The binder, an antibody Fv, covered a largely helical surface of the Shewanella antitoxin Xre/MbcA/ParS-like toxin-binding domain-containing protein. That surface combined a hydrophobic patch, a charged loop and a stretch near the C-terminus.

Target sequence: MVIFMTTKDLSACDLLRKACDIYKGDRSLAESLFNSDVPALGNKKPNDLLGSPEGRQQVNELLNKMECGEFS

Starting design: VH: QVQLVQSGAEVKKPGASVKVSCKASGYDFLFLVLNWVRQAPGQGLEWMGEIFPIINVPYYDEKFQGRVTMTRDTSISTAYMELSRLRSDDTAVYYCARAVPSQGYSLDYWGQGTTVTVSS VL: DIQMTQSPSFLSASVGDRVTITCRASQSISSYLAWYQQKPEKAPKRLIYKASTLDSGVPSRFSGSGSGTEFTLTISSLQPEDFATYYCQQSVGREDTFGQGTKLEIK

Predicted starting complex, target first:
């Protein structure tokens, strides 16, 4: 039996903090990312997705890819 | 398989500029970080800077600030490094390499290198 | 800026020898250190990341240890293909730095 770990629903603040960590603490870069049209998000801005659990999960998956690369 | 393929060797005169390309394949170019590292003949590795392709924002080593420009074109999965006002001590092999944040930003794949020779 | 100092700069050894290369950081870099092998006229190849994690496909005779400011790369039984130059690298700071390199040659 394969058990997939469910992603915890991170707050908008948690997601911005995670992005800051990816940018070695550079909050300005993290905010710039969140205000950018991202092709992997269907050309939506991360900021525009933070209002729903589903949108926050999409942003978290983006950040996971930025940190680790794509899973095949 | 991840590959980074760089443009060919360049011979330049002092004062000129050189632009080296690095085409990525085998992964989504938006993710992870592209670095540029050079090596003068018989010398060690020297970090030049990095770029996060997803937002096209570079960070340069202080030594190169004002002479280096790092950019990328996501439509062709290609990063660029341009070094201006070349001097003879800029003669080196220039590498692009991919940094992985979750692996301590270590460089897991390297391009084959581009030899730039600056001679009068 | 974090300075990385390798020792020795040059090492002569025989096949089968145990070899240790040391890298020292001017300030703590926790465990965020990588080791690279470079053969003449080739790009570097990553061996170890996060001080002690062996990269895929790297022989188990290679190992890394340390944290904070002092790190070691060990080759437990030197093979002919291990003669190369070895570099450490930190990337904790906004600017990465490499050690100056250790050239390992056959005795």
């Amino acid at each position: 039996m394969v058990i997939f770990m469910t992603t915890k629903d991170l707050s908008a603040c948690d997601l911005l903090r995670k992005a800051c960590d990816i940018y070695k603490g550079d909050r300005s870069l993290a905010e710039s990312l969140f205000n950018s049209d991202v092709p992997a998000l269907g050309n939506k801005k991360p900021n525009d997705l933070l209002g729903s659990p589903e949108g926050r999960q999409q942003v978290n998956e983006l950040l996971n890819k930025m940190e680790c690369g794509e899973f095949s | 398989q991840v590959q980074l393929v760089q443009s060919g060797a360049e011979v330049k005169k002092p004062g000129a500029s050189v632009k080296v390309s690095c085409k990525a394949s085998g992964y989504d170019f938006l993710f992870l970080v592209l670095n540029w590292v050079r090596q003068a003949p018989g010398q060690g590795l020297e970090w030049m800077g990095e770029i996060f392709p997803i937002i096209n924002v570079p960070y340069y080593d202080e030594k190169f600030q004002g002479r280096v420009t790092m950019t990328r074109d996501t439509s062709i999965s290609t990063a660029y490094m341009e070094l201006s006002r070349l001097r003879s001590d800029d003669t080196a092999v220039y590498y692009c390499a991919r940094a992985v944040p979750s692996q301590g930003y270590s460089l897991d794949y390297w391009g084959q290198g581009t030899t730039v020779t600056v001679s009068s | 800026d974090i300075q990385m100092t390798q020792s020795p700069s040059f090492l002569s050894a025989s096949v089968g020898d145990r070899v240790t290369i040391t890298c020292r950081a001017s300030q703590s870099i926790s465990s965020y250190l990588a080791w690279y092998q470079q053969k003449p006229e080739k790009a570097p190849k990553r061996l170890i990341y996060k001080a002690s994690t062996l990269d895929s496909g790297v022989p188990s005779r290679f190992s890394g240890s340390g944290s904070g400011t002092e790190f070691t790369l060990t080759i437990s039984s030197l093979q002919p293909e291990d003669f190369a130059t070895y570099y450490c690298q930190q990337s904790v700071g906004r600017e990465d730095t490499f050690g100056q390199g250790t050239k390992l040659e056959i005795k």

Every structure and outcome here was computed, with each verdict resting on a predicted interface and none on an experiment. Residues were numbered sequentially along each chain, without an antibody numbering scheme.

At the start, the heavy chain's CDR-H2 lay against target Y23, L29, L33 and M66, while CDR-H1 and CDR-H3 met the target between L62 and E70. CDR-H3 also reached target D21, I22 and K24, and salt bridges engaged target K24 and D26. Each trial was built on and compared with the best design so far, called the parent sequence.

## Trial 1

Heavy-chain I54W was predicted to diminish binding. Isoleucine had rested against target L33 and M66; tryptophan kept L33 but left M66 for V38 and P39. The large ring probably fitted this hydrophobic site less well.

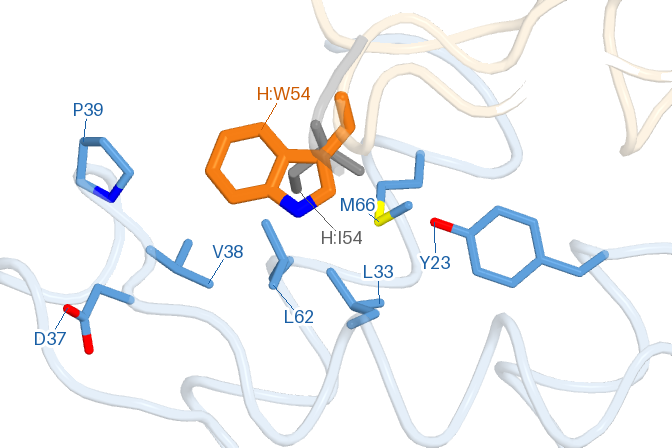
Heavy-chain I54W near target L33, V38, P39 and M66, with the old side chain gray, the new one orange and target residues blue. Here and below, any dashes link polar atoms that lie close in one sampled model; the description keeps to bonds found in a majority of the models.

## Trial 2

With heavy-chain L32W/V100H and light-chain D96E, the modelled interaction got weaker. Light-chain E96 preserved the salt bridge to target K24, and heavy-chain H100 met target C68, but W32 lost leucine's contacts with target C68 and G69. Heavy-chain P101 also lost its packing, and S102 its hydrogen bonds, with target E67, a plausible cost that could not be assigned to one swap.

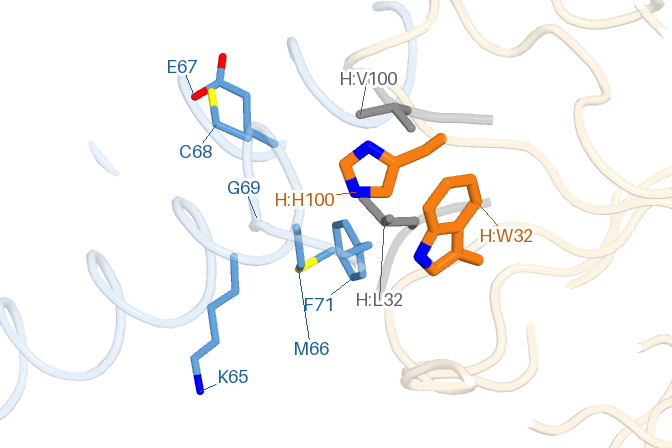
Heavy-chain L32W/V100H beside target E67, C68 and G69.

## Trial 3

Heavy-chain S102K left predicted binding about the same. Lysine gave up serine's side-chain hydrogen bond to target E67 but retained the backbone-to-backbone bond and the packing against target E67 and C68. The main chain seemed to matter more here than the hydroxyl.

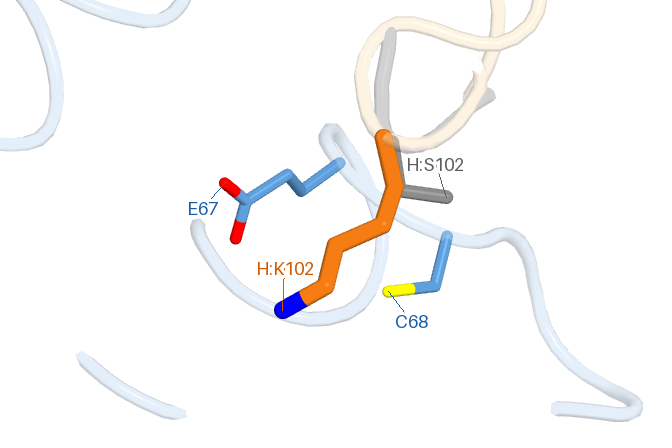
Heavy-chain S102K with target E67 and C68.

## Trial 4

After heavy-chain F31E, the modelled interaction was essentially unchanged. Phenylalanine had covered target L62, K65 and M66, whereas glutamate kept only K65 and approached the similarly charged E70. New packing by heavy-chain F52 and V100 may have compensated.

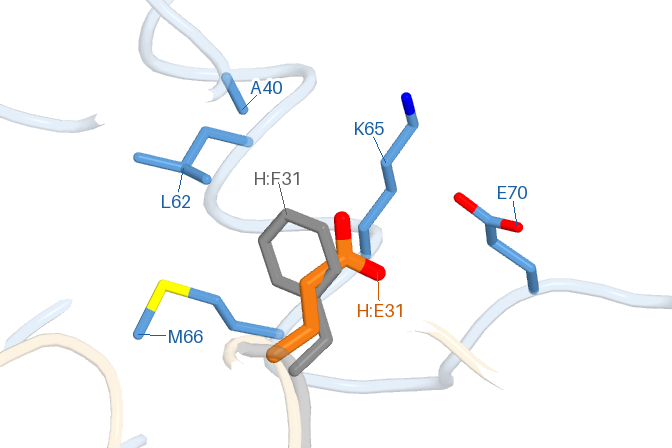
Heavy-chain F31E near target L62, K65, M66 and E70.

## Trial 5

The heavy-chain swap Y105I weakened the modelled interaction. Isoleucine still touched target K24 but could not replace tyrosine's hydrogen bonds to the backbone of target D21 and I22, suggesting that packing alone was insufficient.

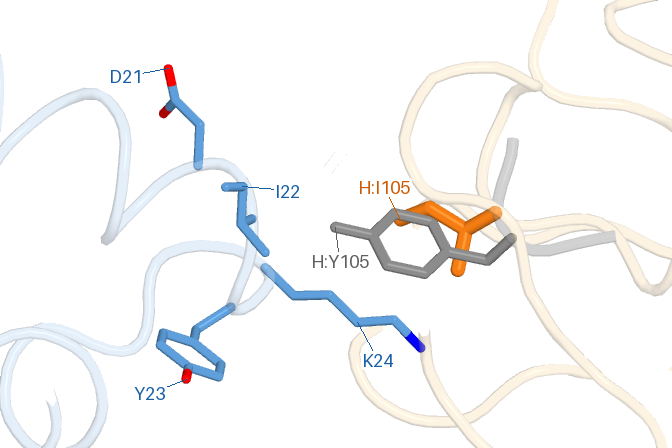
Heavy-chain Y105I beside target D21, I22 and K24.

## Trial 6

Heavy-chain V100Y/P101L/Y105E was predicted to diminish binding sharply. In the parent sequence, P101 had met target E67 and Y105 had held target D21, I22 and K24. The variant could not be placed reliably on the target, so no new contacts were available to explain the drop.

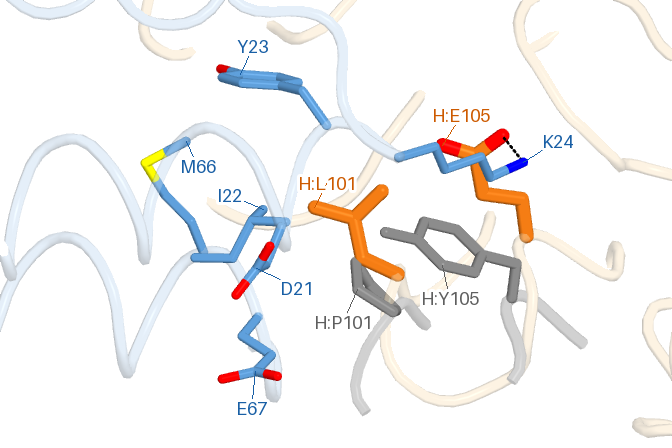
Heavy-chain P101L/Y105E with target D21, I22, K24 and E67.

## Trial 7

Combining heavy-chain L32G with light-chain R94Y made little difference to predicted binding. Glycine lost the contacts with target C68 and G69. Tyrosine traded a salt bridge to target D26 for packing against K24 and a hydrogen bond to the backbone of Y23. New heavy-chain contacts with target E70, F71 and S72 perhaps offset the losses.

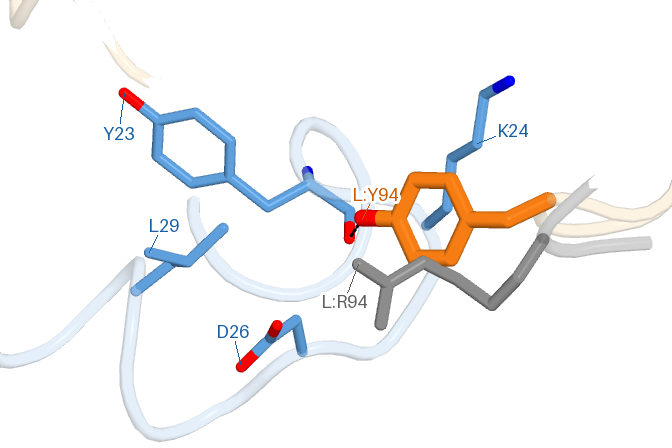
Light-chain R94Y near target Y23, K24 and D26.

## Trial 8

The modelled interaction held steady with heavy-chain D28H/F31I. Histidine stayed against target E70 without aspartate's like charge, while isoleucine kept target K65 and M66 and exchanged L62 for G69. Removing the apparent repulsion brought no net gain in this pairing.

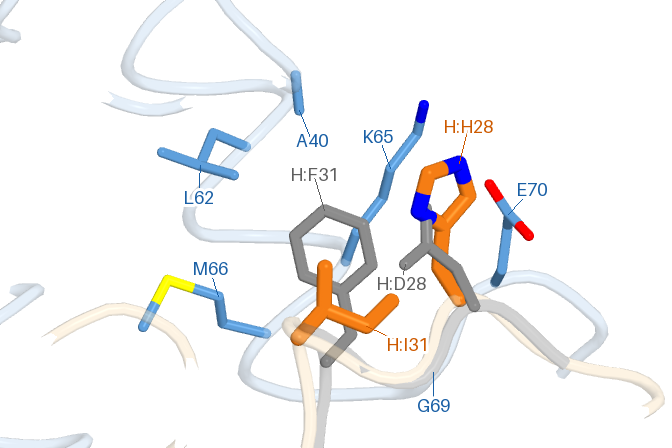
Heavy-chain D28H/F31I beside target K65, M66, G69 and E70.

## Trial 9

Heavy-chain F31R/Y105W plus light-chain S91Q left predicted binding roughly level. Arginine touched only target K65, and glutamine, like serine, merely grazed target K24. Tryptophan retained packing against target K24 and the hydrogen bond to I22, which may explain why it was tolerated where isoleucine was not.

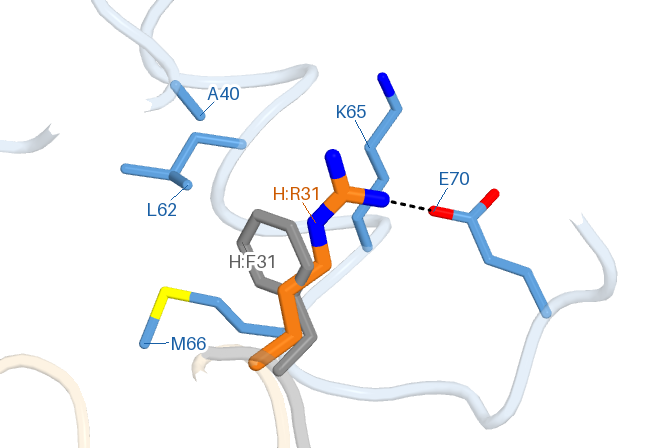
Heavy-chain F31R with target L62, K65 and M66.

## Trial 10

For heavy-chain F52H/I54L, the modelled interaction was about as strong as before. Histidine kept target Y23 and added L29; leucine kept target L33 and M66 and added V38, apparently fitting better than tryptophan had. The salt bridge from heavy-chain E50 to target K24 disappeared without a net penalty.

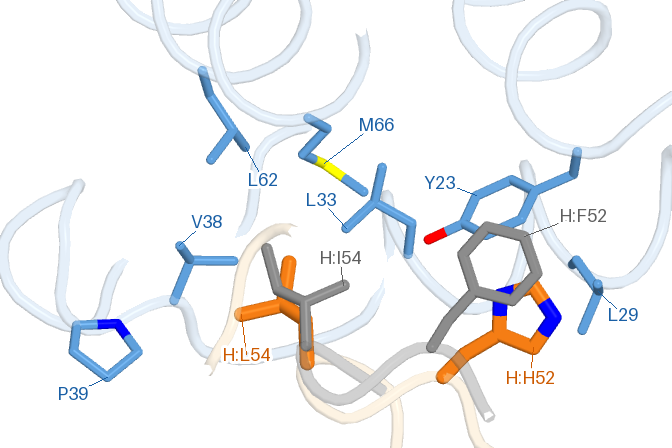
Heavy-chain F52H/I54L among target Y23, L29, L33, V38 and M66.

## Trial 11

Heavy-chain L32N/I55L made the modelled interaction weaker. Asparagine lost target C68 and only brushed G69, and the new leucine shifted from target Y23 to S32. Heavy-chain Y105 lost its bond to target D21, and E50 its bridge to target K24. Glycine had been tolerated at position 32, hinting at I55L as the cause, though neither swap was tested alone.

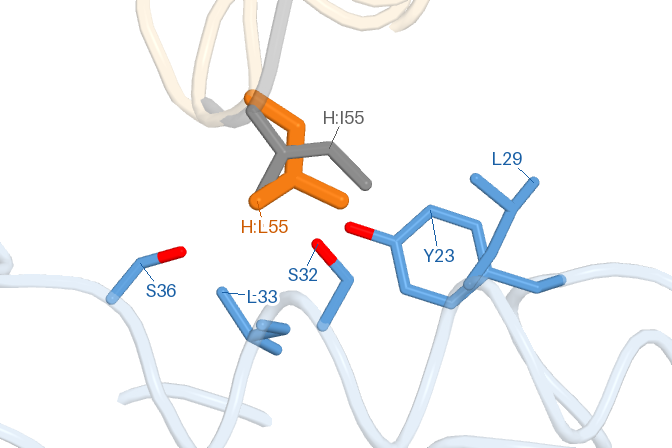
Heavy-chain I55L near target Y23, L29, S32 and L33.

## Trial 12

Together, heavy-chain F31Y/I54R/S102I diminished predicted binding. Tyrosine preserved phenylalanine's contacts, and I102 kept the backbone bond to target E67 while losing the side-chain one. Arginine only skimmed target L33 and M66, so a charge in this hydrophobic patch was the likeliest problem.

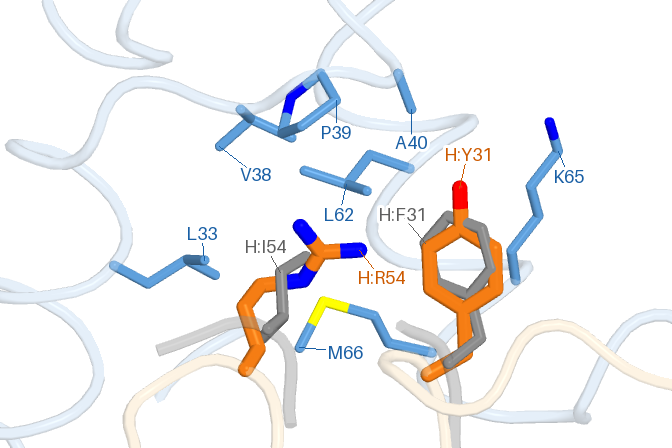
Heavy-chain F31Y/I54R beside target L33, L62, K65 and M66.

## Trial 13

Heavy-chain E50R was predicted to boost binding greatly, and this variant replaced the starting design as the parent sequence. The local contacts did not explain the gain: a salt bridge with target K24 became a meeting of positive charges, and light-chain D96 lost its bridge to that lysine too. Elsewhere, heavy-chain Y59 gained a hydrogen bond to target D26, while F31 and F52 reached target A40 and L29, respectively. The interface may have settled into a better overall arrangement.

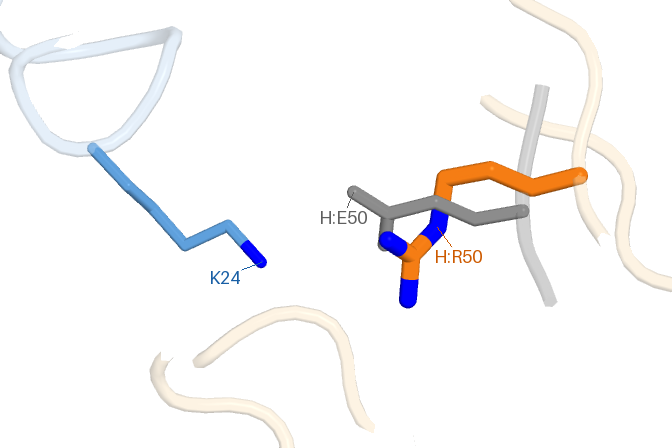
Heavy-chain E50R with target K24.

## Trial 14

Adding heavy-chain F52H and light-chain G93R weakened the modelled interaction. Arginine kept glycine's backbone bond to target K24, but histidine lost target L29, and heavy-chain Y59 lost target D26 and L29. In trial 10, the same histidine had reached L29 and been tolerated, so coverage of that leucine possibly mattered.

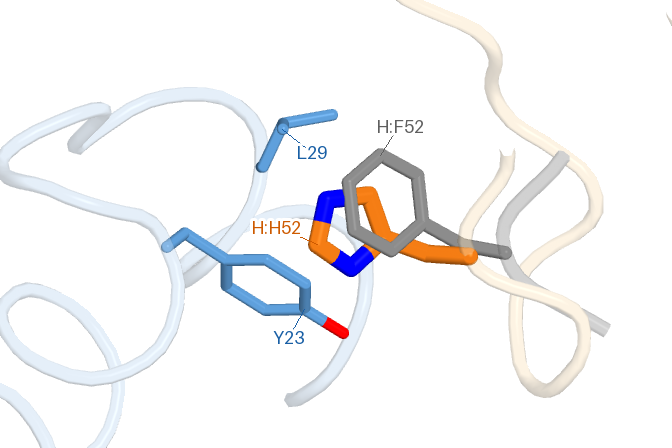
Heavy-chain F52H near target Y23 and L29.

## Trial 15

With heavy-chain F31L/V33A/P58S, the modelled interaction got stronger, and all three swaps were carried forward. Leucine kept target K65 and M66 but released A40 and L62; positions 33 and 58 had no consistent target contact before or after. Heavy-chain L30 gained target P39, and I55 picked up target Y23 and L29, suggesting an indirect benefit through loop positioning.

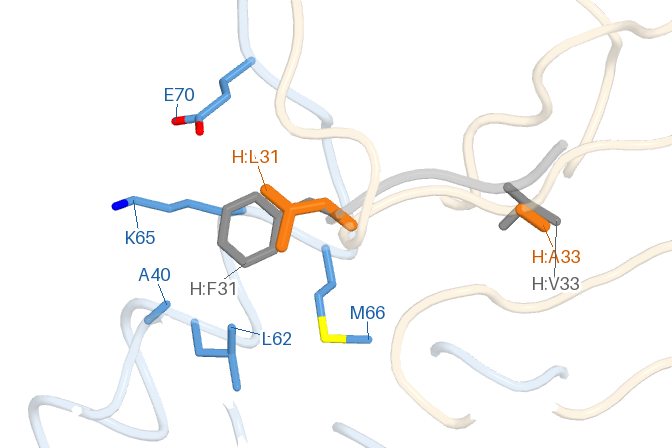
Heavy-chain F31L/V33A with target A40, L62, K65 and M66.

## Trial 16

Heavy-chain Y27L/P101N/Y105W made the modelled interaction much weaker. Leucine met target F71 and asparagine bonded to the backbone of target D21, but tryptophan lost the hydrogen bond to target I22 that it had kept in trial 9. Heavy-chain S102, V100 and L32 also lost packing against target E67, C68 and G69, respectively. Removing proline may have loosened CDR-H3, although that swap was not isolated.

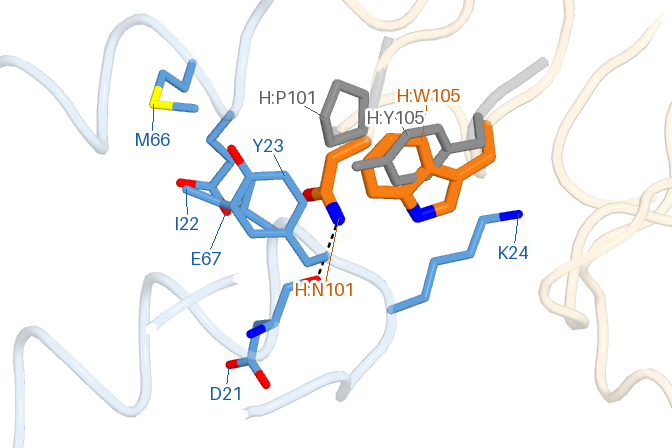
Heavy-chain P101N/Y105W beside target D21, I22, K24 and E67.

## Trial 17

Heavy-chain V57F/L107F was predicted to boost binding, and both swaps were kept. F57 lay against target L29 as valine had, perhaps covering it more fully. Position 107 still made no lasting target contact, but nearby heavy-chain Y105 regained its bond to target D21. Either swap could have been responsible.

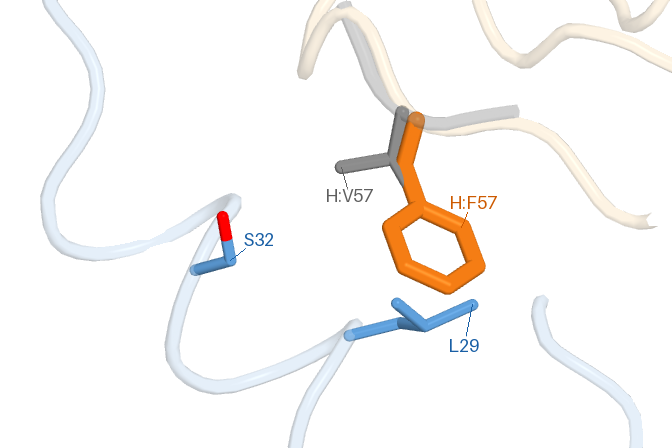
Heavy-chain V57F near target L29 and S32.

## The resulting design

The best design came from trial 17 and carried heavy-chain F31L/V33A/E50R/V57F/P58S/L107F with an unchanged light chain. Its interface was confidently predicted, and its modelled interaction was far stronger than the starting design's.

Final design: VH: QVQLVQSGAEVKKPGASVKVSCKASGYDFLLLALNWVRQAPGQGLEWMGRIFPIINFSYYDEKFQGRVTMTRDTSISTAYMELSRLRSDDTAVYYCARAVPSQGYSFDYWGQGTTVTVSS VL: DIQMTQSPSFLSASVGDRVTITCRASQSISSYLAWYQQKPEKAPKRLIYKASTLDSGVPSRFSGSGSGTEFTLTISSLQPEDFATYYCQQSVGREDTFGQGTKLEIK

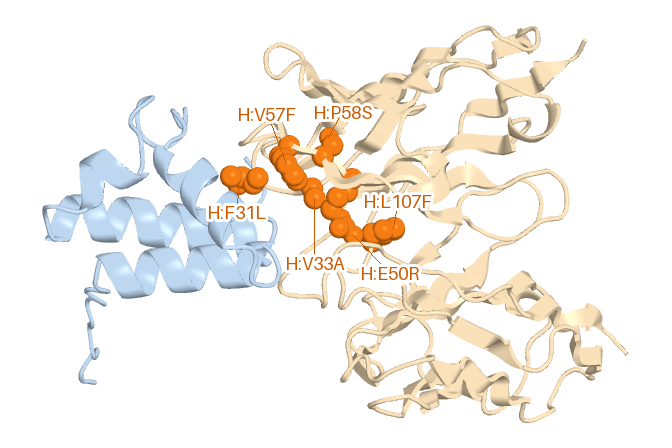
The final complex, with the target pale blue, the binder pale orange and side chains that differ from the start as orange spheres.

## What the predictions favored

The predictions favored a hydrophobic CDR-H2 over target Y23, L29, L33 and M66: phenylalanine at heavy-chain 52 and 57, isoleucine at 55, and isoleucine or leucine at 54. In CDR-H3, they favored keeping P101, the backbone bond from position 102 to target E67, and an aromatic hydrogen-bond donor at 105, most dependably tyrosine, reaching the backbone of target D21 or I22.

Arginine was strongly preferred over glutamate at heavy-chain 50 despite neighboring target K24, so charge pairing alone was a poor guide. In the final model, light-chain S91, G93 and D96 held that lysine through backbone bonds and a salt bridge. Heavy-chain 31 tolerated varied chemistry.

The heavy-chain changes to avoid were tryptophan at 54, isoleucine at 105 and, on evidence from combined swaps only, a charge at 54 or replacements at 100 and 101.